# Mutating a nanobody against a CsgH-like protein

The target is a CsgH-like domain-containing protein from Noviherbaspirillum, possibly a single domain of it.

Target sequence: MVADADLQVWLDSTPGGGQMVMVPYVKSVNDVRLGFRMDVLQQAGAGTSRISQQGQITALAARPTRLGQVTVSVQPDANCKVELTLKRDGQGESTYRFDCTGKPAPVT

Starting nanobody, numbered sequentially like the target: QVQLQESGGGLVQPGGSLRLSCAASGDIFSIPLNGWYRQSPGKQRELVATIFRSGRTYHVYSVKGRFTISRENAKNAWYLQMNSLKPEDTGVYYCHAELFTFGDSWGQGTQVTVSS

Predicted complex (target, then binder):
């Protein structure tokens, strides 16, 4: 789980059947309208795959709110990362990074 | 469509316990979250607890420490263990499943009454 002053953000990631199902969530202290972009990047050898989703949602206070859903095939030697960007009205962007198992990754 | 059936409601004294069960027909492995909601007389239906596909749980503040959501994937079922019940917990409890297609499935509700 990754949090800032008024948002908690996490990636609910489930392996199975050679696939990884990834569902990002947000929980906000207050009702908030958010723009989001989710990027999933897999790198294996010389190959790279990228999946992007974006949209807008309204998160009701204290209720976990689903932002999207991406399913990828697990590649045995792939480096798999997720970058989630959230934007609130009148504010800058916040970027949250995870590996594809849902562990937070620090910004470098 | 997923169909949901609750059981386990009833009348109990304050401080007592109940365990609610929700049985689902269909492919619950495709469901990103399962949950329990409740509705007290004259109020809106409110979230009680959620269990996510990964097994992570969330409980609303008023029930945290007293209620525990759990799931048995092999039985297509999830549960709400309710301990230390209070009169304000009285209401109709609904099981809930959120589907990947943005649809929701709901049970018909089971009455929980906490009264002396």
């Amino acid at each position: 789980m990754v949090a800032d002053a008024d948002l908690q953000v996490w990636l609910d990631s489930t392996p199975g059947g050679g696939q990884m199902v990834m569902v990002p969530y947000v929980k906000s202290v207050n009702d908030v309208r958010l723009g989001f972009r989710m990027d999933v990047l897999q790198q294996a050898g010389a190959g790279t795959s990228r999946i992007s989703q974006q949209g807008q949602i309204t998160a009701l206070a204290a209720r976990p709110t689903r932002l999207g859903q991406v399913t990828v095939s697990v590649q045995p030697d792939a480096n798999c990362k997720v970058e989630l960007t959230l934007k609130r009205d009148g504010q800058g962007e916040s970027t949250y990074r995870f590996d594809c198992t849902g562990k937070p990754a620090p910004v470098t | 469509q997923v169909q949901l059936q609750e059981s386990g409601g009833g009348l109990v004294q304050p401080g007592g316990s109940l365990r609610l069960s929700c049985a689902a027909s269909g492919d619950i492995f495709s469901i990103p979250l399962n949950g329990w909601y409740r509705q007290s007389p004259g109020k809106q239906r409110e979230l009680v607890a959620t269990i996510f596909r990964s097994g992570r749980t969330y409980h609303v503040y008023s029930v945290k420490g007293r209620f525990t959501i759990s799931r048995e994937n092999a039985k297509n079922a999830w549960y709400l263990q309710m301990n230390s019940l209070k009169p304000e917990d009285t209401g109709v409890y609904y099981c809930h499943a959120e589907l990947f297609t943005f649809g929701d499935s709901w049970g018909q509700g089971t009455q929980v009454t906490v009264s002396s």

Every structure and binding outcome here is computed, with no affinity measurement behind it.

## Arg53 to Ala

The first mutant changes Arg53 to Ala in the binder's CDR2, and computed binding goes down. Arg53 hydrogen-bonds through the backbone to target Asp12 and packs against target Thr14; the mutant has no reliable pose. Alanine keeps the backbone, so the long, positive side chain probably matters. The starting design remains the incumbent, the best so far.

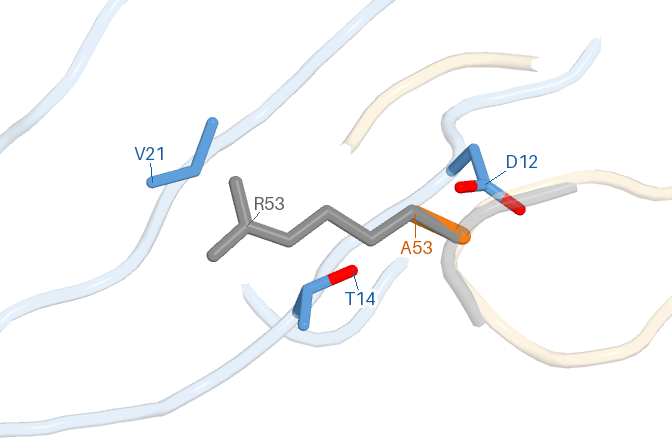
Arg53 to Ala near target Asp12, Thr14 and Val21, with the old side chain gray, the new one orange and target residues blue. Here and below, any dashes link polar atoms that lie close in one sampled model; the text follows the consensus of the predictions, so the two can differ.

## Arg56 to Leu, Phe100 to Thr

Changing Arg56 to Leu in CDR2 and Phe100 to Thr in CDR3 is predicted to destabilize the complex greatly. Arg56 rests on target Trp10, while Phe100 lies against target Val21 and Gln69. Both replacements are shorter and may fall short of those partners, but the mutant's pose is too uncertain to tell. Neither is kept.

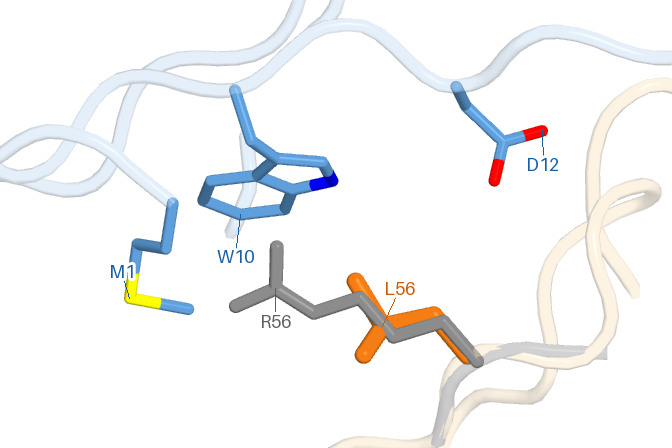
Arg56 to Leu, overlaid on the earlier pose, with target Met1, Trp10 and Asp12.

## Ser54 to Asn, Tyr58 to Leu

With Ser54 to Asn and Tyr58 to Leu, both in CDR2, computed binding goes down sharply. Ser54 hydrogen-bonds to target Asp12 through backbone and side chain. Tyr58 packs on target Lys27 and Pro64 and hydrogen-bonds to the backbone of target Ala62. Asparagine changes the bonding geometry and leucine has no polar group, so either could be responsible. The mutant cannot be placed confidently and is dropped.

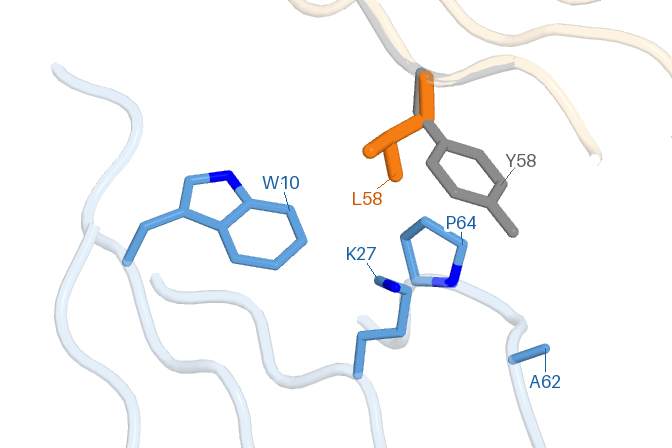
Tyr58 to Leu, overlaid on the earlier pose, with target Lys27, Ala62 and Pro64.

## Ser54 to Phe

Ser54 to Phe, on its own, is predicted to destabilize the complex severely, and no dependable pose emerges. A bulky ring replaces the hydroxyl that bonds to target Asp12, probably removing that bond and crowding the target strand. Serine stays.

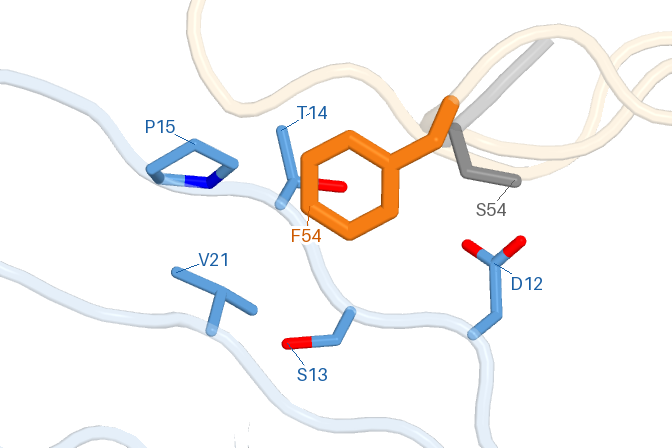
Ser54 to Phe, overlaid on the earlier pose, with target Asp12, Ser13 and Thr14.

## Tyr58 to Asn

Computed binding goes up when Tyr58 changes to Asn. The hydrogen bond to target Ala62 disappears, but asparagine keeps the packing on target Pro64 and now hydrogen-bonds to target Lys27. An amide oxygen is a natural partner for lysine's charged tip, which may explain the gain. Binder Leu33 also comes to rest on target Tyr25. This mutant becomes the incumbent.

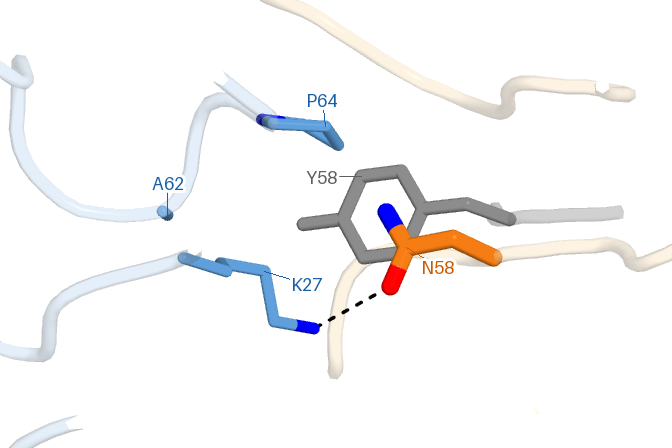
Tyr58 to Asn with target Lys27, Ala62 and Pro64.

## Leu33 to Met, Arg53 to Glu

This mutant combines Leu33 to Met in CDR1 with Arg53 to Glu, and computed binding goes down steeply. In the incumbent, Leu33 touches target Tyr25, and Arg53 lies along target Thr14 and Val21 beside Asp12. Glutamate could repel that aspartate, though methionine's share is unknown and the new pose is unresolved. Both are discarded.

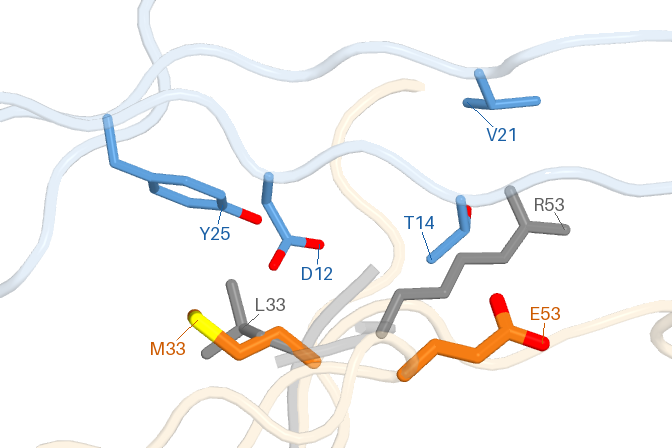
Arg53 to Glu and Leu33 to Met, overlaid on the earlier pose, with target Asp12, Thr14, Val21 and Tyr25.

## Arg53 to Ser, Phe100 to Arg

Together, Arg53 to Ser and Phe100 to Arg are predicted to destabilize the complex strongly. Both original side chains pack on target Val21. Serine is probably too short to do so, and arginine brings charge toward a nonpolar patch. With no trustworthy pose to distinguish these explanations, the cause stays open, and the incumbent stands.

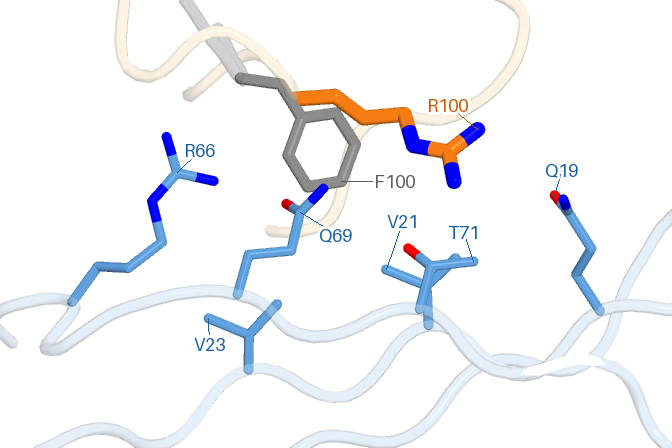
Phe100 to Arg with target Val21, Val23, Arg66 and Gln69.

## Pro32 to Arg, Leu33 to Phe

Two CDR1 mutations, Pro32 to Arg and Leu33 to Phe, send computed binding far down. Pro32 only grazes target Tyr25 and Arg66, while Leu33 packs on that tyrosine. The new arginine may repel target Arg66, or the ring may crowd Tyr25; the mutant's placement is too doubtful to say. Neither carries forward.

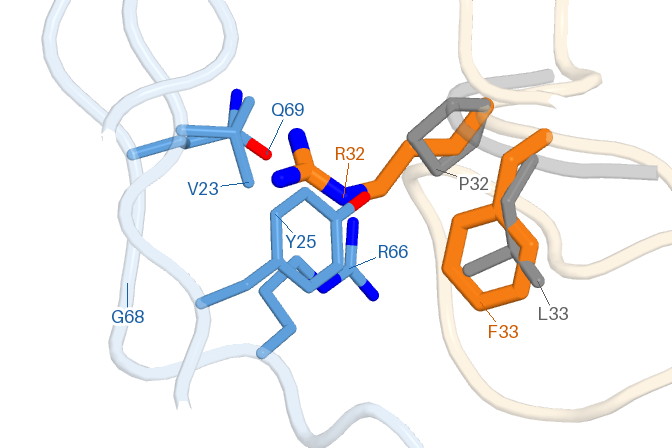
Pro32 to Arg and Leu33 to Phe, overlaid on the earlier pose, with target Tyr25 and Arg66.

## Pro32 to Trp, Arg56 to Trp

For Pro32 to Trp with Arg56 to Trp, the prediction is a greatly destabilized complex. Pro32 sits at the edge of target Tyr25 and Arg66, and Arg56 lies against target Met1 and Trp10. Either site might lack room for a rigid indole. No convincing pose is found, and the pair is set aside.

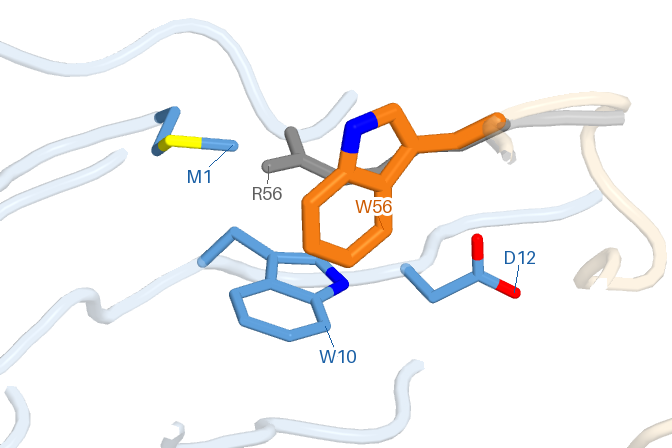
Arg56 to Trp, overlaid on the earlier pose, with target Met1, Trp10 and Asp12.

## Arg56 to Phe, Phe100 to Met

Computed binding goes down markedly with Arg56 to Phe and Phe100 to Met. Arginine can lay its positive charge against a ring such as target Trp10, an attraction phenylalanine cannot reproduce. Methionine, meanwhile, replaces the flat surface facing target Val21 and Gln69 with a flexible chain. Either loss could matter, as the new contacts cannot be established. The incumbent is unchanged.

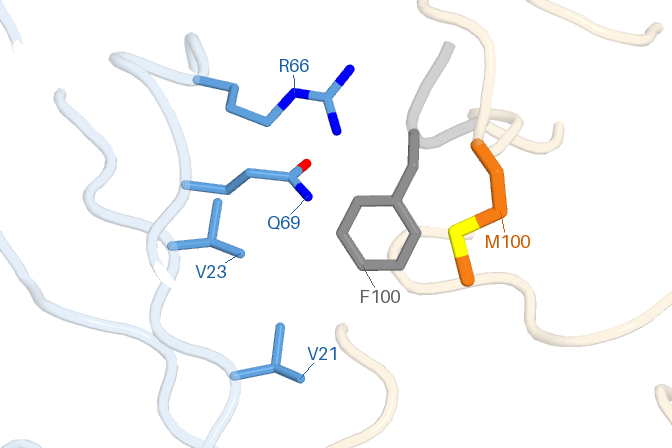
Phe100 to Met, overlaid on the earlier pose, with target Val21, Val23 and Gln69.

## Glu98 to Ile, Phe100 to Tyr

In CDR3, Glu98 to Ile and Phe100 to Tyr are together predicted to destabilize the complex greatly. Glu98 forms a salt bridge with target Arg66, which isoleucine cannot do. That seems a likelier cause than adding a hydroxyl near target Val21 and Gln69, but the mutations are not separated and the pose is unreliable. Both are dropped.

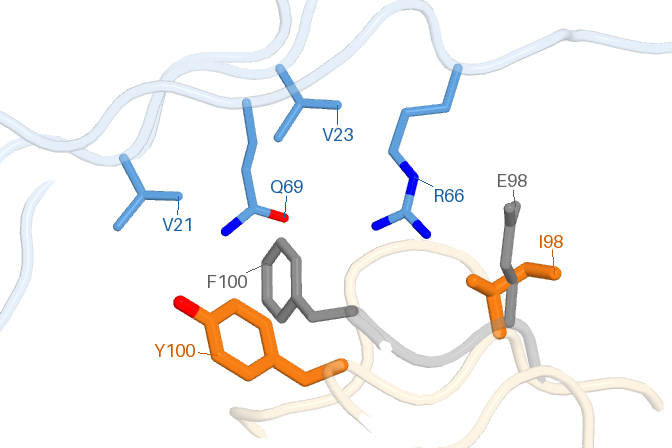
Phe100 to Tyr and Glu98 to Ile, overlaid on the earlier pose, with target Val21, Arg66 and Gln69.

## Arg53 to Gln, Arg56 to Leu

When Arg53 changes to Gln and Arg56 to Leu, computed binding goes down a long way. The arginines cover target Thr14 and Val21, and target Met1 and Trp10, respectively. Shortening and neutralizing both may weaken the hold on the strand carrying target Asp12, although no firm pose confirms this. The arginines stay.

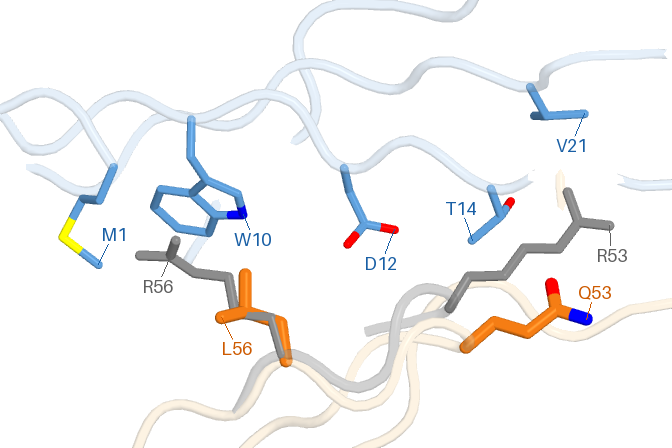
Arg56 to Leu and Arg53 to Gln, overlaid on the earlier pose, with target Trp10, Asp12, Thr14 and Val21.

## Pro32 to Leu, Phe102 to Tyr

Pairing Pro32 to Leu with Phe102 to Tyr in CDR3 is predicted to stabilize the complex greatly. Leucine packs on target Arg66, which proline only brushed, and tyrosine preserves the aromatic contact with that same residue. Arginine's aliphatic stem and flat tip both offer packing surface, so enclosing it more fully is a plausible explanation. Neither mutation can be credited alone, and both enter the new incumbent.

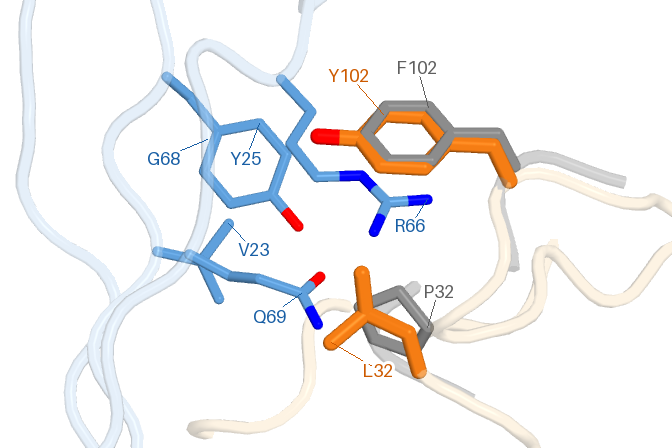
Pro32 to Leu and Phe102 to Tyr with target Tyr25, Arg66 and Gly68.

## Tyr102 to Ser

Tyr102 to Ser takes computed binding sharply down. Tyrosine lies against target Arg66, whereas serine hardly reaches it. Both carry a hydroxyl, so the ring appears to be what counts. Tyrosine is retained.

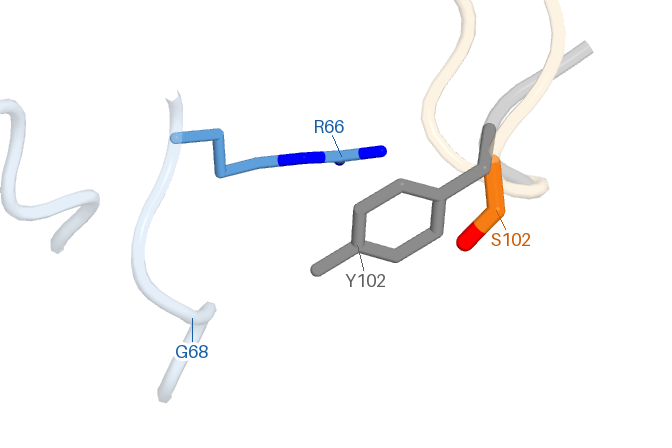
Tyr102 to Ser with target Arg66 and Gly68.

## Arg56 to Thr

The single mutation Arg56 to Thr is predicted to destabilize the complex substantially. Packing on target Trp10 is lost, leaving only a glancing contact with target Asp12. This isolates position 56 and suggests that arginine's reach, perhaps with its charge, is valuable. The incumbent keeps it.

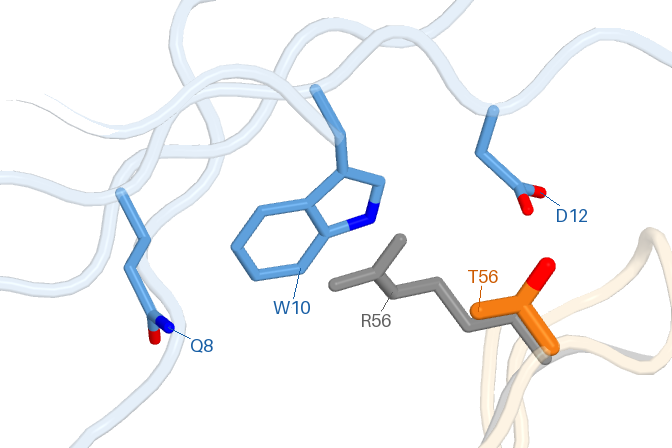
Arg56 to Thr with target Gln8, Trp10 and Asp12.

## Phe29 to Arg, Thr101 to Ser

With Phe29 to Arg in CDR1 and Thr101 to Ser in CDR3, computed binding goes up. Neither position touches the target consistently, before or after, and binder Phe100 actually loses its packing on target Val21. The contacts do not explain the gain. Both mutations pass into the new incumbent.

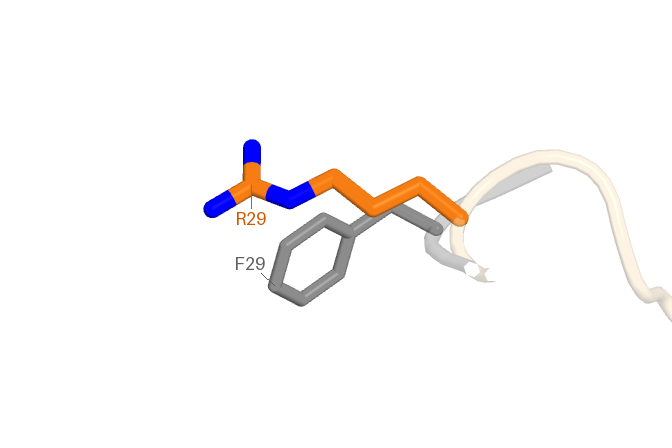
Phe29 to Arg, with no target residue near enough to draw.

## Leu99 to Phe

Changing Leu99 to Phe in CDR3 leaves computed binding about the same. Either residue makes a backbone hydrogen bond to target Arg66, so the side chain seems to matter little in this exchange. Leucine remains.

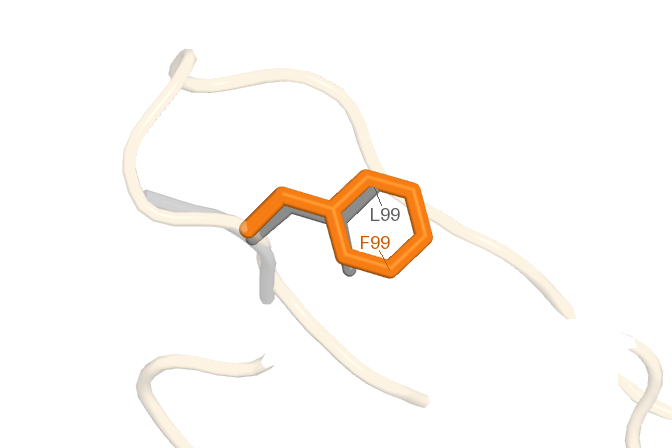
Leu99 to Phe, with no target residue close enough to show.

## Ser54 to Asp, Tyr102 to Leu

Ser54 to Asp combined with Tyr102 to Leu is predicted to destabilize the complex severely. Aspartate would confront target Asp12 with a like charge where serine offered a hydrogen bond, and leucine removes the ring beside target Arg66. Both are plausible causes, but the mutant lacks a credible pose. Neither is adopted.

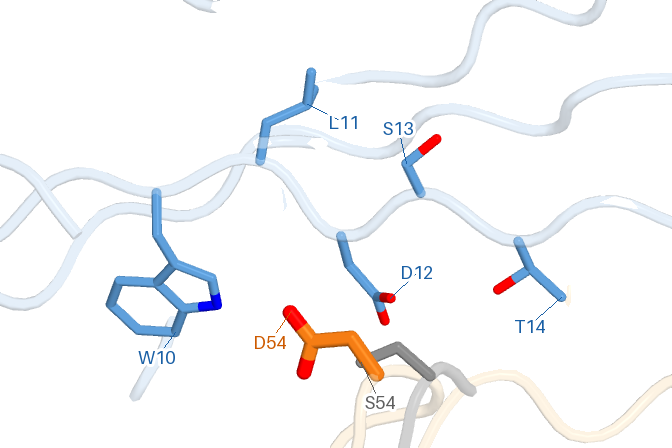
Ser54 to Asp with target Trp10, Asp12 and Thr14.

## Leu32 to Phe

Computed binding goes down steeply with Leu32 to Phe. The ring keeps the contact with target Arg66 and adds target Val23, while binder Glu98 and Asp104 gain salt bridges to target Arg63. However, binder Arg53 loses its backbone bond to target Asp12, along with its hydrogen bond and packing with target Thr14. The larger residue seems to shift the binder, gaining contacts at the expense of more valuable ones in CDR2. Leucine stays.

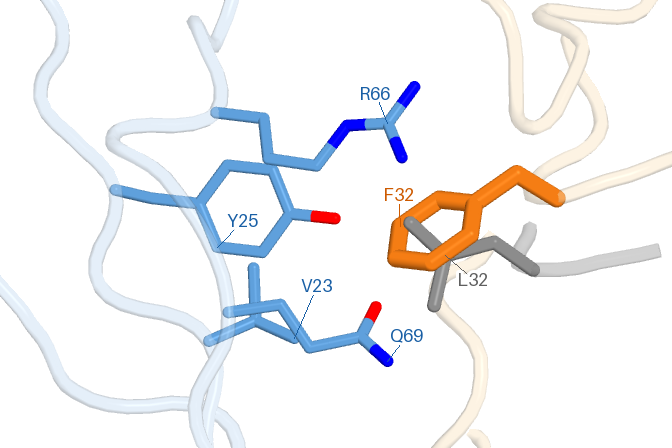
Leu32 to Phe with target Val23, Tyr25, Arg66 and Gln69.

## What the target wants from a binder

The best design carries Phe29 to Arg, Pro32 to Leu, Tyr58 to Asn, Thr101 to Ser and Phe102 to Tyr. Its predicted binding is far stronger than the starting design's, and its interface is modelled with confidence.

Final sequence: QVQLQESGGGLVQPGGSLRLSCAASGDIRSILLNGWYRQSPGKQRELVATIFRSGRTNHVYSVKGRFTISRENAKNAWYLQMNSLKPEDTGVYYCHAELFSYGDSWGQGTQVTVSS

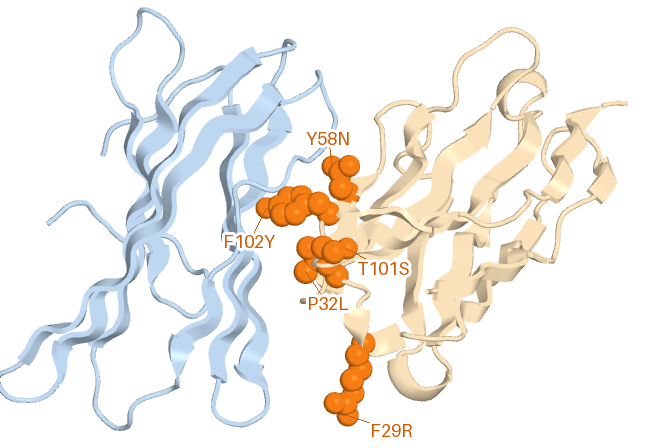
The final complex, target pale blue and binder pale orange, with side chains that differ from the start as orange spheres.

Along the target's strands, the predictions favor a CDR2 with long, positive side chains at 53 and 56, covering target Thr14, Val21 and Trp10. Between them, small, polar Ser54 bonds to target Asp12. At 58, an amide that bonds to target Lys27 is preferred over tyrosine. Binder Phe52 packs on target Trp10, Tyr25 and Pro64, and framework Tyr37 hydrogen-bonds to target Arg63, though neither was varied. Binder Leu33 adds nonpolar packing on target Tyr25.

On the target's loop, the predictions favor surrounding Arg66: a medium aliphatic residue at binder position 32, an aromatic ring at 102, an acid at 98, and backbone hydrogen bonds from 99 and 100. Positions 33, 98 and 100 changed only in double mutants, so their side-chain preferences are less certain.

The predictions argue against shortening Arg53 or Arg56, placing a bulky ring at 32 or 54, and losing the ring at 102. More tentatively, they disfavor acids beside target Asp12 and any new contact that costs CDR2 its hold on that strand.